User: What surface does this minibinder cover on its target, D-aminoacyl-tRNA deacylase from Desulforudis audaxviator?

Target sequence: MRAVVQRVSRGVVTVGEETVGEIGHGFVVLLGVGREDTPDDAAYLAEKIANLRVFADENGKLNRSVLENGGSVLVVSQFTLFGDCRKGRRPGFSAAAPPERAVELYAEFVRRLAALGVPTAQGRFQEHMEVLIVNDGPVTLILDSRKLF

Starting binder: DEREEALVVELESKGFEILDMEVDEKKKLFTLKAKTASGKEITAYVTVDKNKPVTYRIPNNLTADEWVALSAFLYNFSLAYIAQ

Folding the sequences together gives this model.
């Protein structure tokens, strides 16, 4: 399971002109589900993201998690995160799970974040979405539960 | 300026083909039209307003590497533009 994690002061996801998800400060998380992923991959990434120390404490040091900072997470599905150009100039997406599997593990990830006490919002699965990011940083991380990088 | 040119070169080195770049001075908005390394045509936006936080809008159809490259470009382009 692969995630792009962006620290924000505000995040919004739209389908056309419709707002389908919105948070204040916290993270926008773009989530891609891999073909070999299990619920354990969702649990691993949810725990990792909830406990990332990328928020400033009272001394200006990045010692706080999104939980400790009282932030929220906006989860956006993006199967294209598994784009791979290693075999040529055209990316392959064969590592991405089919939609019916992906939606289950996407829901598992969201459920696990909420169970950790992180307020969560989400996009609309399989829709063409635009992500609006009010940048807080920048802090942008790529995480992979299989640790391929 | 030279920073803007260097940012364009770096984005292109990540496999983007820039189709159009435009600043709307009234809206204080930069618009990028590009073809991604995967061949998708996209439009992305970033604010160029020194009085407001950097805000960008990106479609959800990028690879992880494309997202990181594009978001870094938009952020740094905004900073370079408003510093002029």
């Amino acid at each position: 399971m692969r995630a792009v994690v962006q620290r924000v002061s505000r995040g919004v996801v739209t389908v056309g002109e419709e707002t389908v998800g919105e948070i204040g400060h916290g993270f926008v998380v773009l989530l891609g589900v891999g073909r070999e992923d299990t619920p354990d991959d969702a649990a691993y990434l949810a725990e990792k993201i909830a406990n990332l120390r990328v928020f400033a404490d009272e001394n200006g040091k990045l010692n706080r998690s999104v939980l400790e900072n009282g932030g929220s997470v906006l989860v956006v599905s993006q199967f294209t995160l598994f784009g791979d150009c290693r075999k040529g100039r055209r990316p392959g997406f064969s590592a991405a799970a089919p939609p019916e599997r992906a939606v289950e593990l996407y829901a598992e990830f969201v459920r696990r974040l909420a169970a950790l006490g992180v307020p969560t919002a989400q996009g609309r699965f399989q829709e063409h979405m635009e992500v609006l990011i009010v940048n807080d940083g920048p802090v942008t991380l790529i995480l992979d539960s299989r640790k391929l990088f | 300026d030279e920073r803007e040119e260097a940012l364009v070169v770096e984005l292109e080195s990540k496999g983007f083909e820039i189709l159009d770049m435009e600043v709307d001075e009234k809206k204080k908005l930069f618009t990028l039209k590009a073809k991604t390394a995967s061949g998708k045509e996209i439009t992305a936006y970033v604010t160029v307003d020194k009085n407001k936080p950097v805000t960008y809008r990106i479609p959800n159809n990028l690879t992880a590497d494309e997202w990181v490259a594009l978001s870094a470009f938009l952020y740094n382009f905004s900073l370079a533009y408003i510093a002029q």

Model: It covers an exposed strand edge around target V131 to N135, neighboring loops, and a hydrophobic patch including target V4, L30 and I142. The binder's fourth strand pairs with that edge, and its second helix lies on the patch. All structures and outcomes here are computed, not measured.

User: Take the starting binder as the reference. D to M at position 65 and Y to F at position 75: keep or toss?

Model: Either. Predicted binding is about the same, so the reference stands. Binder position 65 only grazes target I142 with either residue. Lacking a hydroxyl, binder F75 loses the hydrogen bond to target G137's backbone but still rests against N135 and P138, suggesting that bond is dispensable.

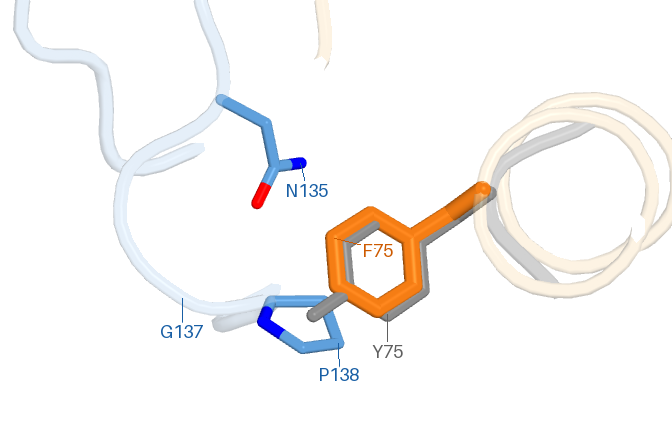
Y to F at position 75, old side chain gray and new orange, with target N135, G137 and P138 in blue. Here and below, any dashes link polar atoms that lie close in one sampled model; the text follows the consensus of the predictions, so the two can differ.

User: Does I to Y at position 58, with T to L at position 63, sacrifice predicted binding strength?

Model: Yes, a great deal is expected to go. In the reference, binder I58 pairs backbones with target V131, and binder T63 touches target G83. The mutant has no reliable placement, perhaps because the larger side chains crowd the interface.

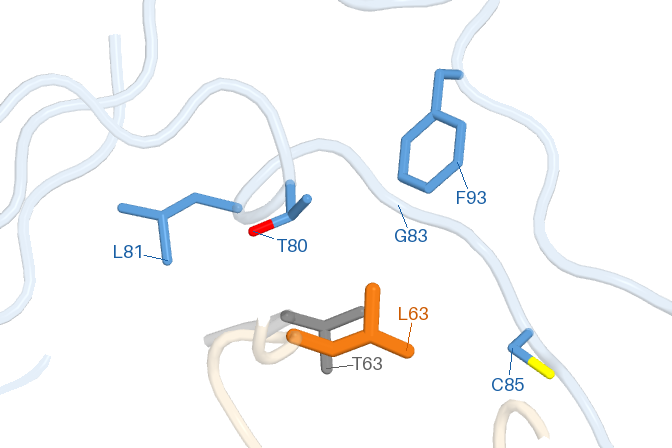
T to L at position 63, near target T80, L81 and G83.

User: Rate N to Q at position 60, with A to K at position 64, as positive, negative or null for predicted affinity.

Model: Strongly negative, most likely. Binder N60 hydrogen-bonds to the backbone of target S77 and M129, while binder A64 sits against target I142. Longer side chains may not fit, though no trustworthy complex emerges to show this.

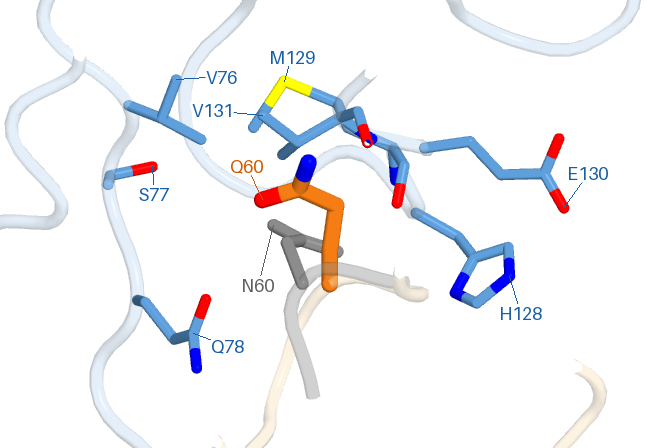
N to Q at position 60, overlaid on the reference pose near target S77 and M129.

User: V to S at position 54 and W to F at position 67: keep or toss?

Model: Toss; predicted binding worsens sharply, and docking is uncertain. Binder V54 bonds to target N135 through its backbone, as serine also could. Binder W67 spans target V4, L30, V131 and I133, a patch phenylalanine may underfill.

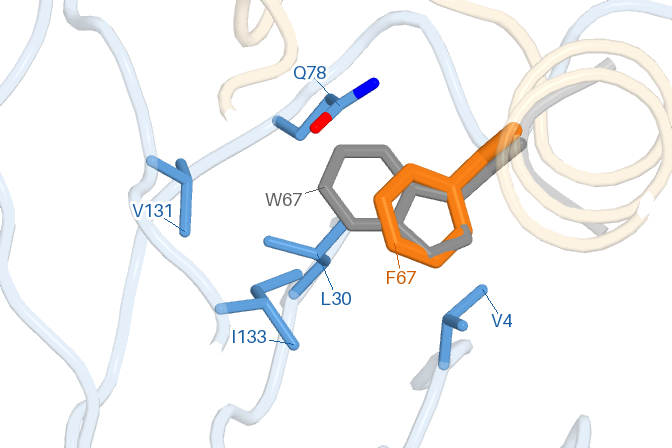
W to F at position 67, among target V4, L30, V131 and I133.

User: Does S to D at position 38, with I to M at position 58, sacrifice strength?

Model: No, predicted strength improves, and this mutant becomes the reference. Binder D38 reaches target P91, where serine has no lasting contact. Binder M58 keeps the backbone bond to target V131, and its flexible, unbranched chain may settle more easily. Either mutation could be responsible.

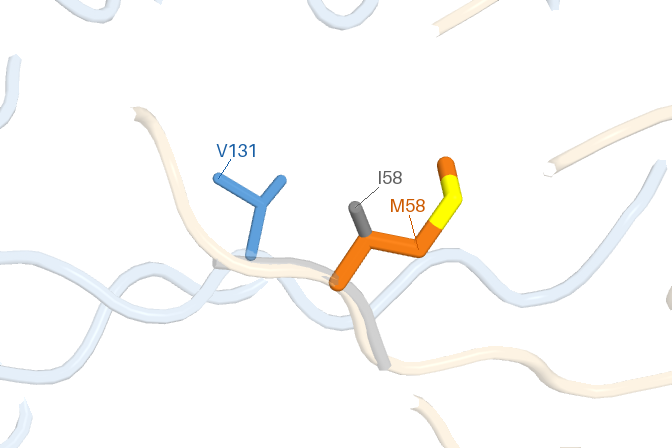
I to M at position 58, beside target V131.

User: How do A to E at position 64 and W to Y at position 67 rate?

Model: Very negative for predicted affinity, with no dependable pose. Binder A64 and W67 both meet hydrophobic target residues, including I142 and I133 respectively, which plausibly disfavor a charge or a smaller, hydroxyl-bearing ring.

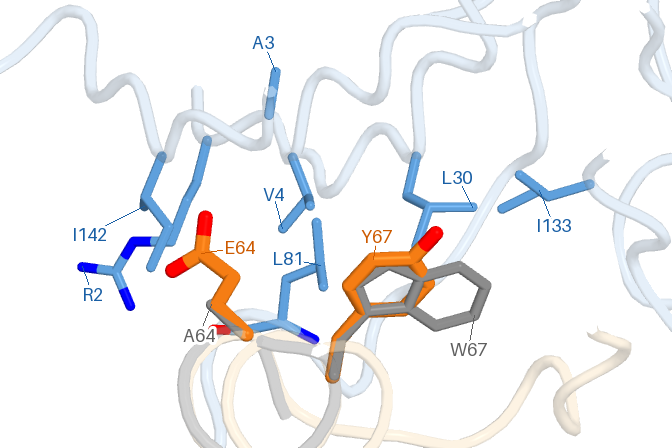
A to E at position 64 and W to Y at position 67, overlaid on the reference pose near target V4, I133 and I142.

User: Keep or toss M to I at position 58 with P to Q at position 59?

Model: Toss; computed binding is far worse. Binder position 58 retains its bond to target V131, and position 59 only brushes target M129 and E130 either way. The contacts don't explain the drop, though proline may help shape the strand's end.

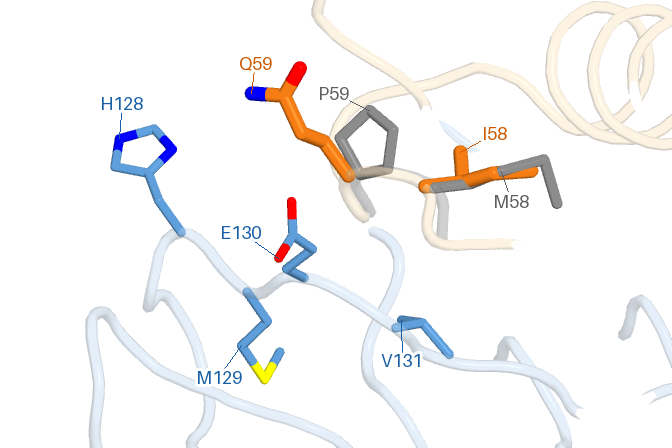
M to I at position 58 and P to Q at position 59, along target H128 to V131.

User: Does P to L at position 53, with M to L at position 58, cost strength?

Model: Yes, the predicted cost is large, and the binder cannot be placed reliably. In the reference, binder P53 leans on target V134 and binder M58 pairs with target V131. Losing proline's rigidity could loosen that strand pairing.

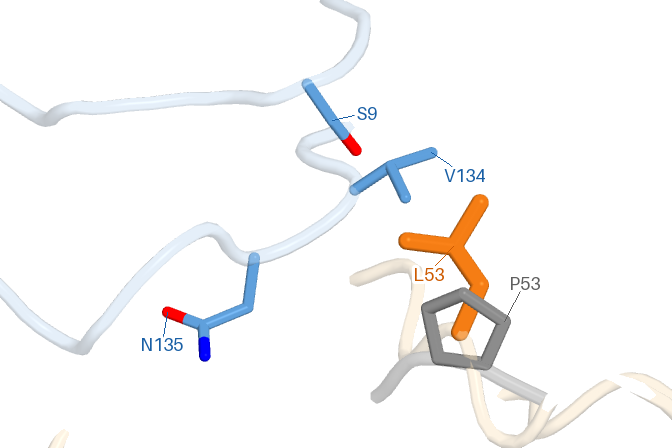
P to L at position 53, overlaid on the reference pose near target V134 and N135.

User: Rate P to G at position 53 with Y to F at position 75.

Model: Heavily negative for expected affinity, with no convincing complex. Binder P53 normally contacts target V134, and binder Y75 target N135 and P138. Since F75 is tolerated in an earlier mutant, suspicion falls on the flexible glycine.

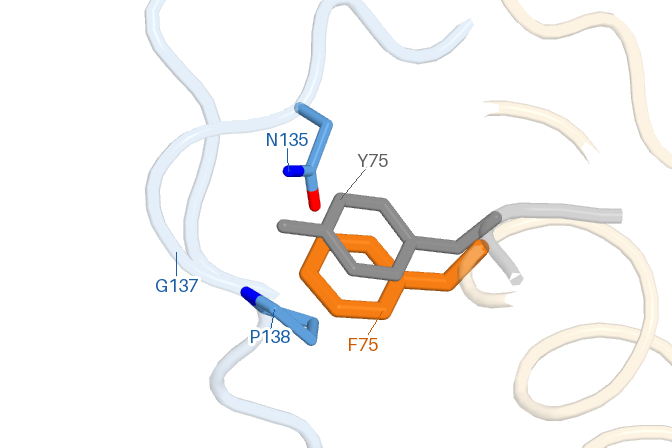
Y to F at position 75, overlaid on the reference pose near target N135, G137 and P138.

User: T to Y at position 63 and V to W at position 68: keep or toss?

Model: Toss; modelled binding falls steeply, leaving the pose unresolved. Binder T63 and V68 lie against target G83 and I142 respectively, where there may be no room for large rings.

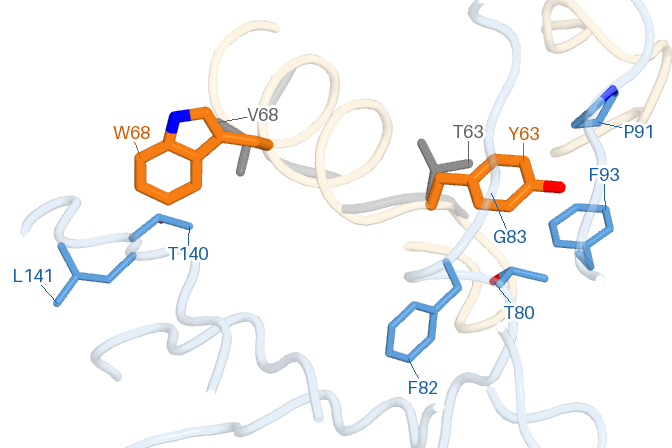
T to Y at position 63 and V to W at position 68, overlaid on the reference pose near target G83 and T140.

User: Is strength sacrificed by Y to F at position 56 with N to P at position 61?

Model: Yes, predicted strength drops greatly, and placement is doubtful. Binder Y56 lies along target I133 and N135, as phenylalanine might too. Binder N61's backbone bonds to target T80, an arrangement that proline, rigid and lacking an amide hydrogen, could disrupt.

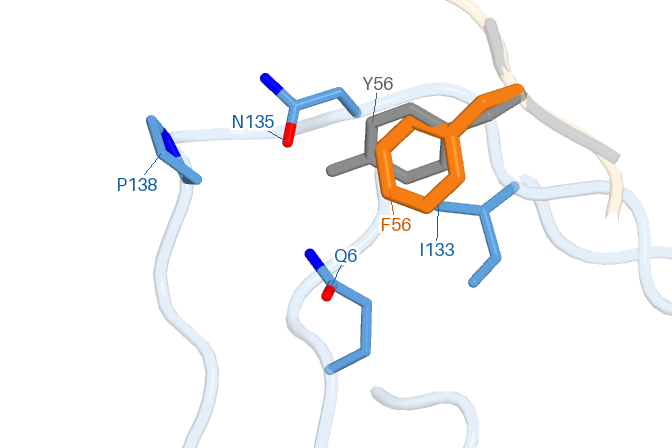
Y to F at position 56, overlaid on the reference pose near target Q6, I133 and N135.

User: Positive, negative or null: R to A at position 57 with L to F at position 62?

Model: Strongly negative in the prediction, with no settled pose. Alanine cannot replace binder R57's salt bridge to target E130. Phenylalanine might also disturb the loop where binder L62's backbone bonds to target Q78 and T80.

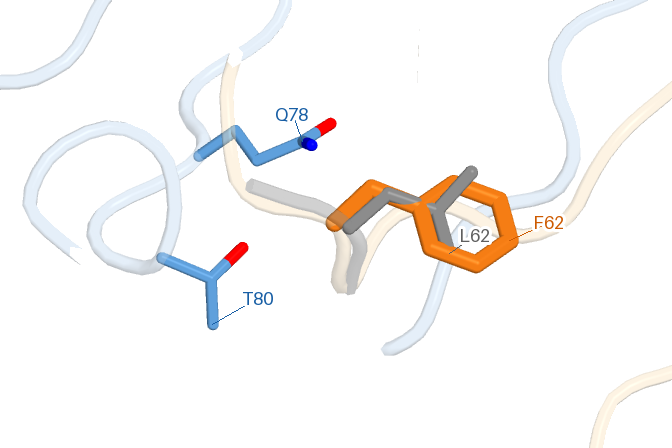
L to F at position 62, overlaid on the reference pose near target Q78 and T80.

User: Keep or toss N to Q at position 60 with V to I at position 68?

Model: Toss; predicted binding is much weaker. Binder Q60 loses asparagine's bond to target S77 and its backbone pairing with target M129, while binder N61 releases target T80. Binder I68 adds contact with target T140, but glutamine's extra length may displace the loop.

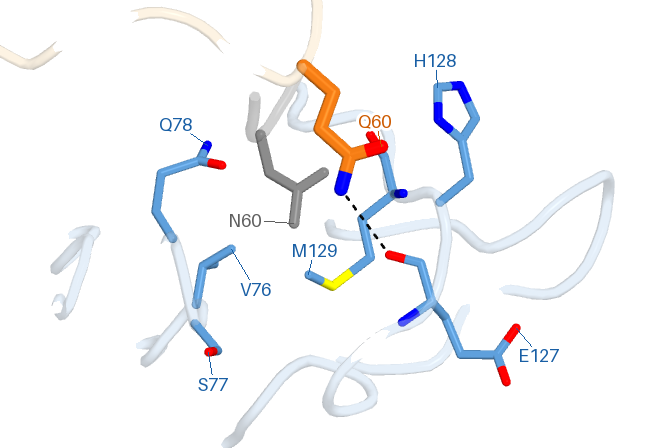
N to Q at position 60, near target S77, E127, H128 and M129.

User: Does N to P at position 60, with Y to F at position 75, sacrifice strength?

Model: Yes, the computed loss is large. Binder P60 rests on target H128 without any of asparagine's hydrogen bonds, and binder N61 again releases target T80. Binder F75 loses its bond to target G137, but that is tolerated earlier, so proline is the likelier cause.

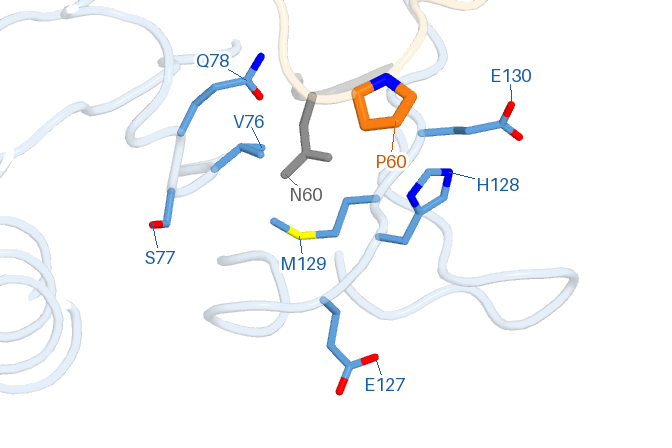
N to P at position 60, near target S77, H128 and M129.

User: Rate A to F at position 64 with W to Y at position 67.

Model: Very negative for modelled affinity, with no credible docking. Phenylalanine may be too bulky where binder A64 meets target I142, and tyrosine may cover target V4 and L30 less fully than tryptophan.

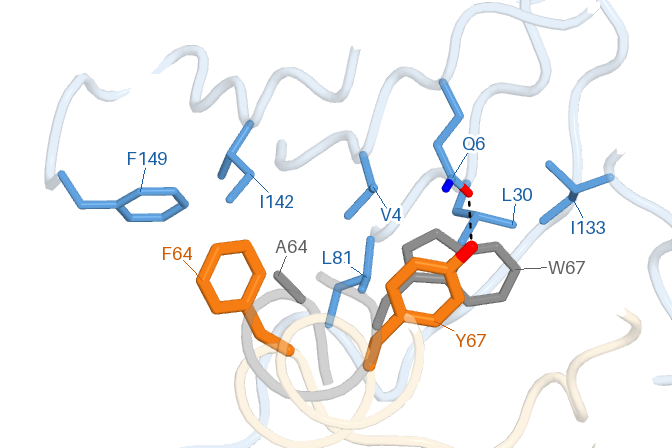
A to F at position 64 and W to Y at position 67, near target V4, L30 and I142.

User: D to N at position 38 and N to Q at position 61: keep or toss?

Model: Either. Predicted binding hardly changes, so the reference stays. Binder N38 loses contact with target P91, and binder Q61 loses the backbone bond to target T80. A new backbone bond from binder N60 to target Q78 may compensate.

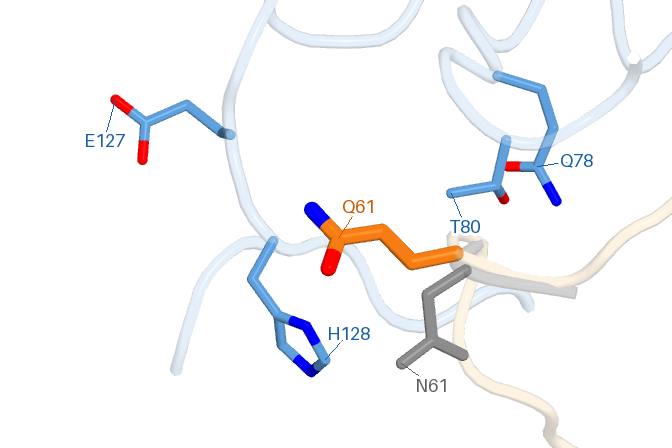
N to Q at position 61, near target Q78, T80, E127 and H128.

User: Does T to I at position 55, with M to R at position 58, give up strength?

Model: Yes, predicted strength plunges, and the pose is unreliable. Binder T55 ordinarily touches target L132 and V134. Arginine at binder position 58 would bring a charge near hydrophobic target V131, which may be costly.

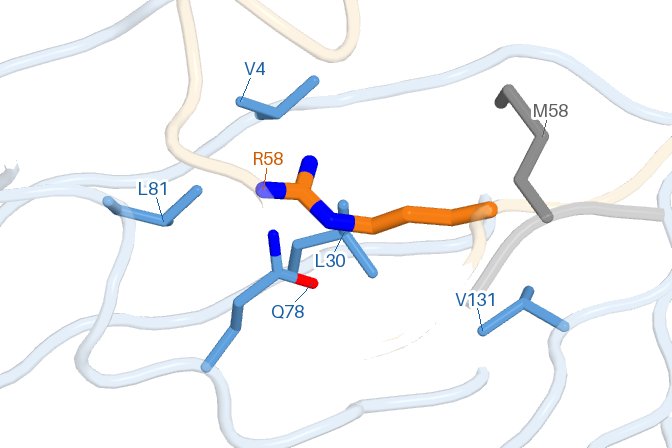
M to R at position 58, overlaid on the reference pose near target L30, L81 and V131.

User: How do E to L at position 4 and V to L at position 46 rate?

Model: Positive for predicted affinity, making this mutant the reference. Neither binder position holds a target contact before or after, although binder Y75 gains packing against target G137. The leucines might stabilize the binder's own fold.

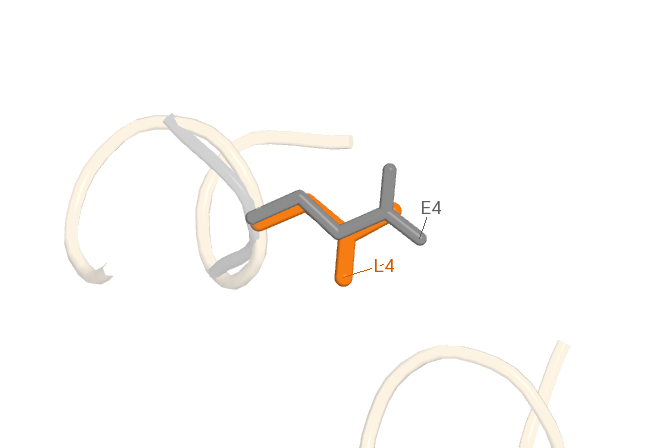
E to L at position 4, with no target residue close enough to draw.

User: Keep or toss T to I at position 47 with L to M at position 62?

Model: Keep; predicted binding improves, and this becomes the reference. Binder position 47 still has no steady target contact, and M62 preserves the backbone bonds to target Q78 and T80. Binder V54 gains a bond to target N135 as binder Y56 loses one, and binder W67 gains packing on target Q6. These mixed shifts give no clear cause.

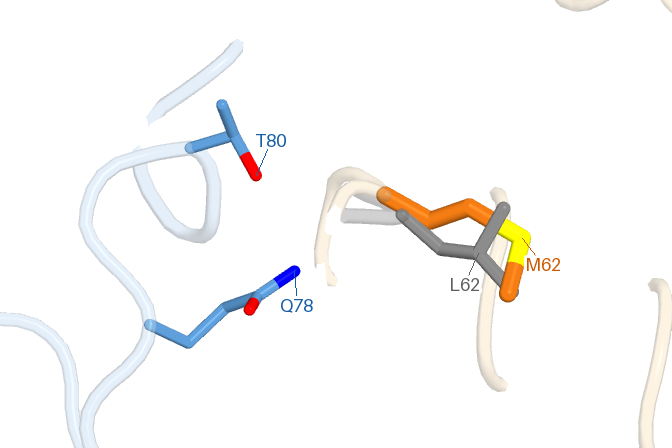
L to M at position 62, beside target Q78 and T80.

User: Which design is best overall?

Model: The current reference, predicted to bind far better than the start: DERLEALVVELESKGFEILDMEVDEKKKLFTLKAKTADGKEITAYLIVDKNKPVTYRMPNNMTADEWVALSAFLYNFSLAYIAQ

It carries L4, D38, L46, I47, M58 and M62.

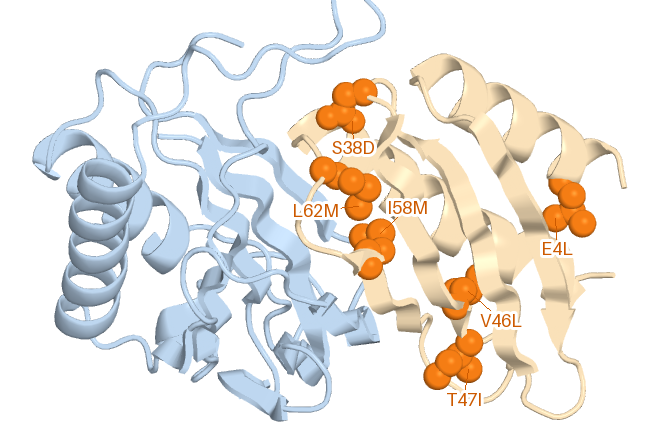
The final complex, target pale blue and binder pale orange, with side chains that differ from the start as orange spheres.

User: What does this target want from a binder?

Model: The predictions favor a binder strand, positions 54 to 58, paired with the target's edge, with proline just before and after it, arginine at 57 facing target E130, and flexible, nonpolar methionine at 58. In the following loop, they favor binder N60, whose short amide bonds to the target's backbone. On the helix, they favor W67 across the hydrophobic patch and an aromatic ring at 75, whose hydroxyl seems optional. Hydrophobic residues away from the interface may also help.

Because the mutations come in pairs, these preferences are inferences. The predictions argue against bulk at binder positions 63, 64 and 68, charge at 58 or 64, smaller rings at 67, glutamine at 60, and proline at 60 or 61.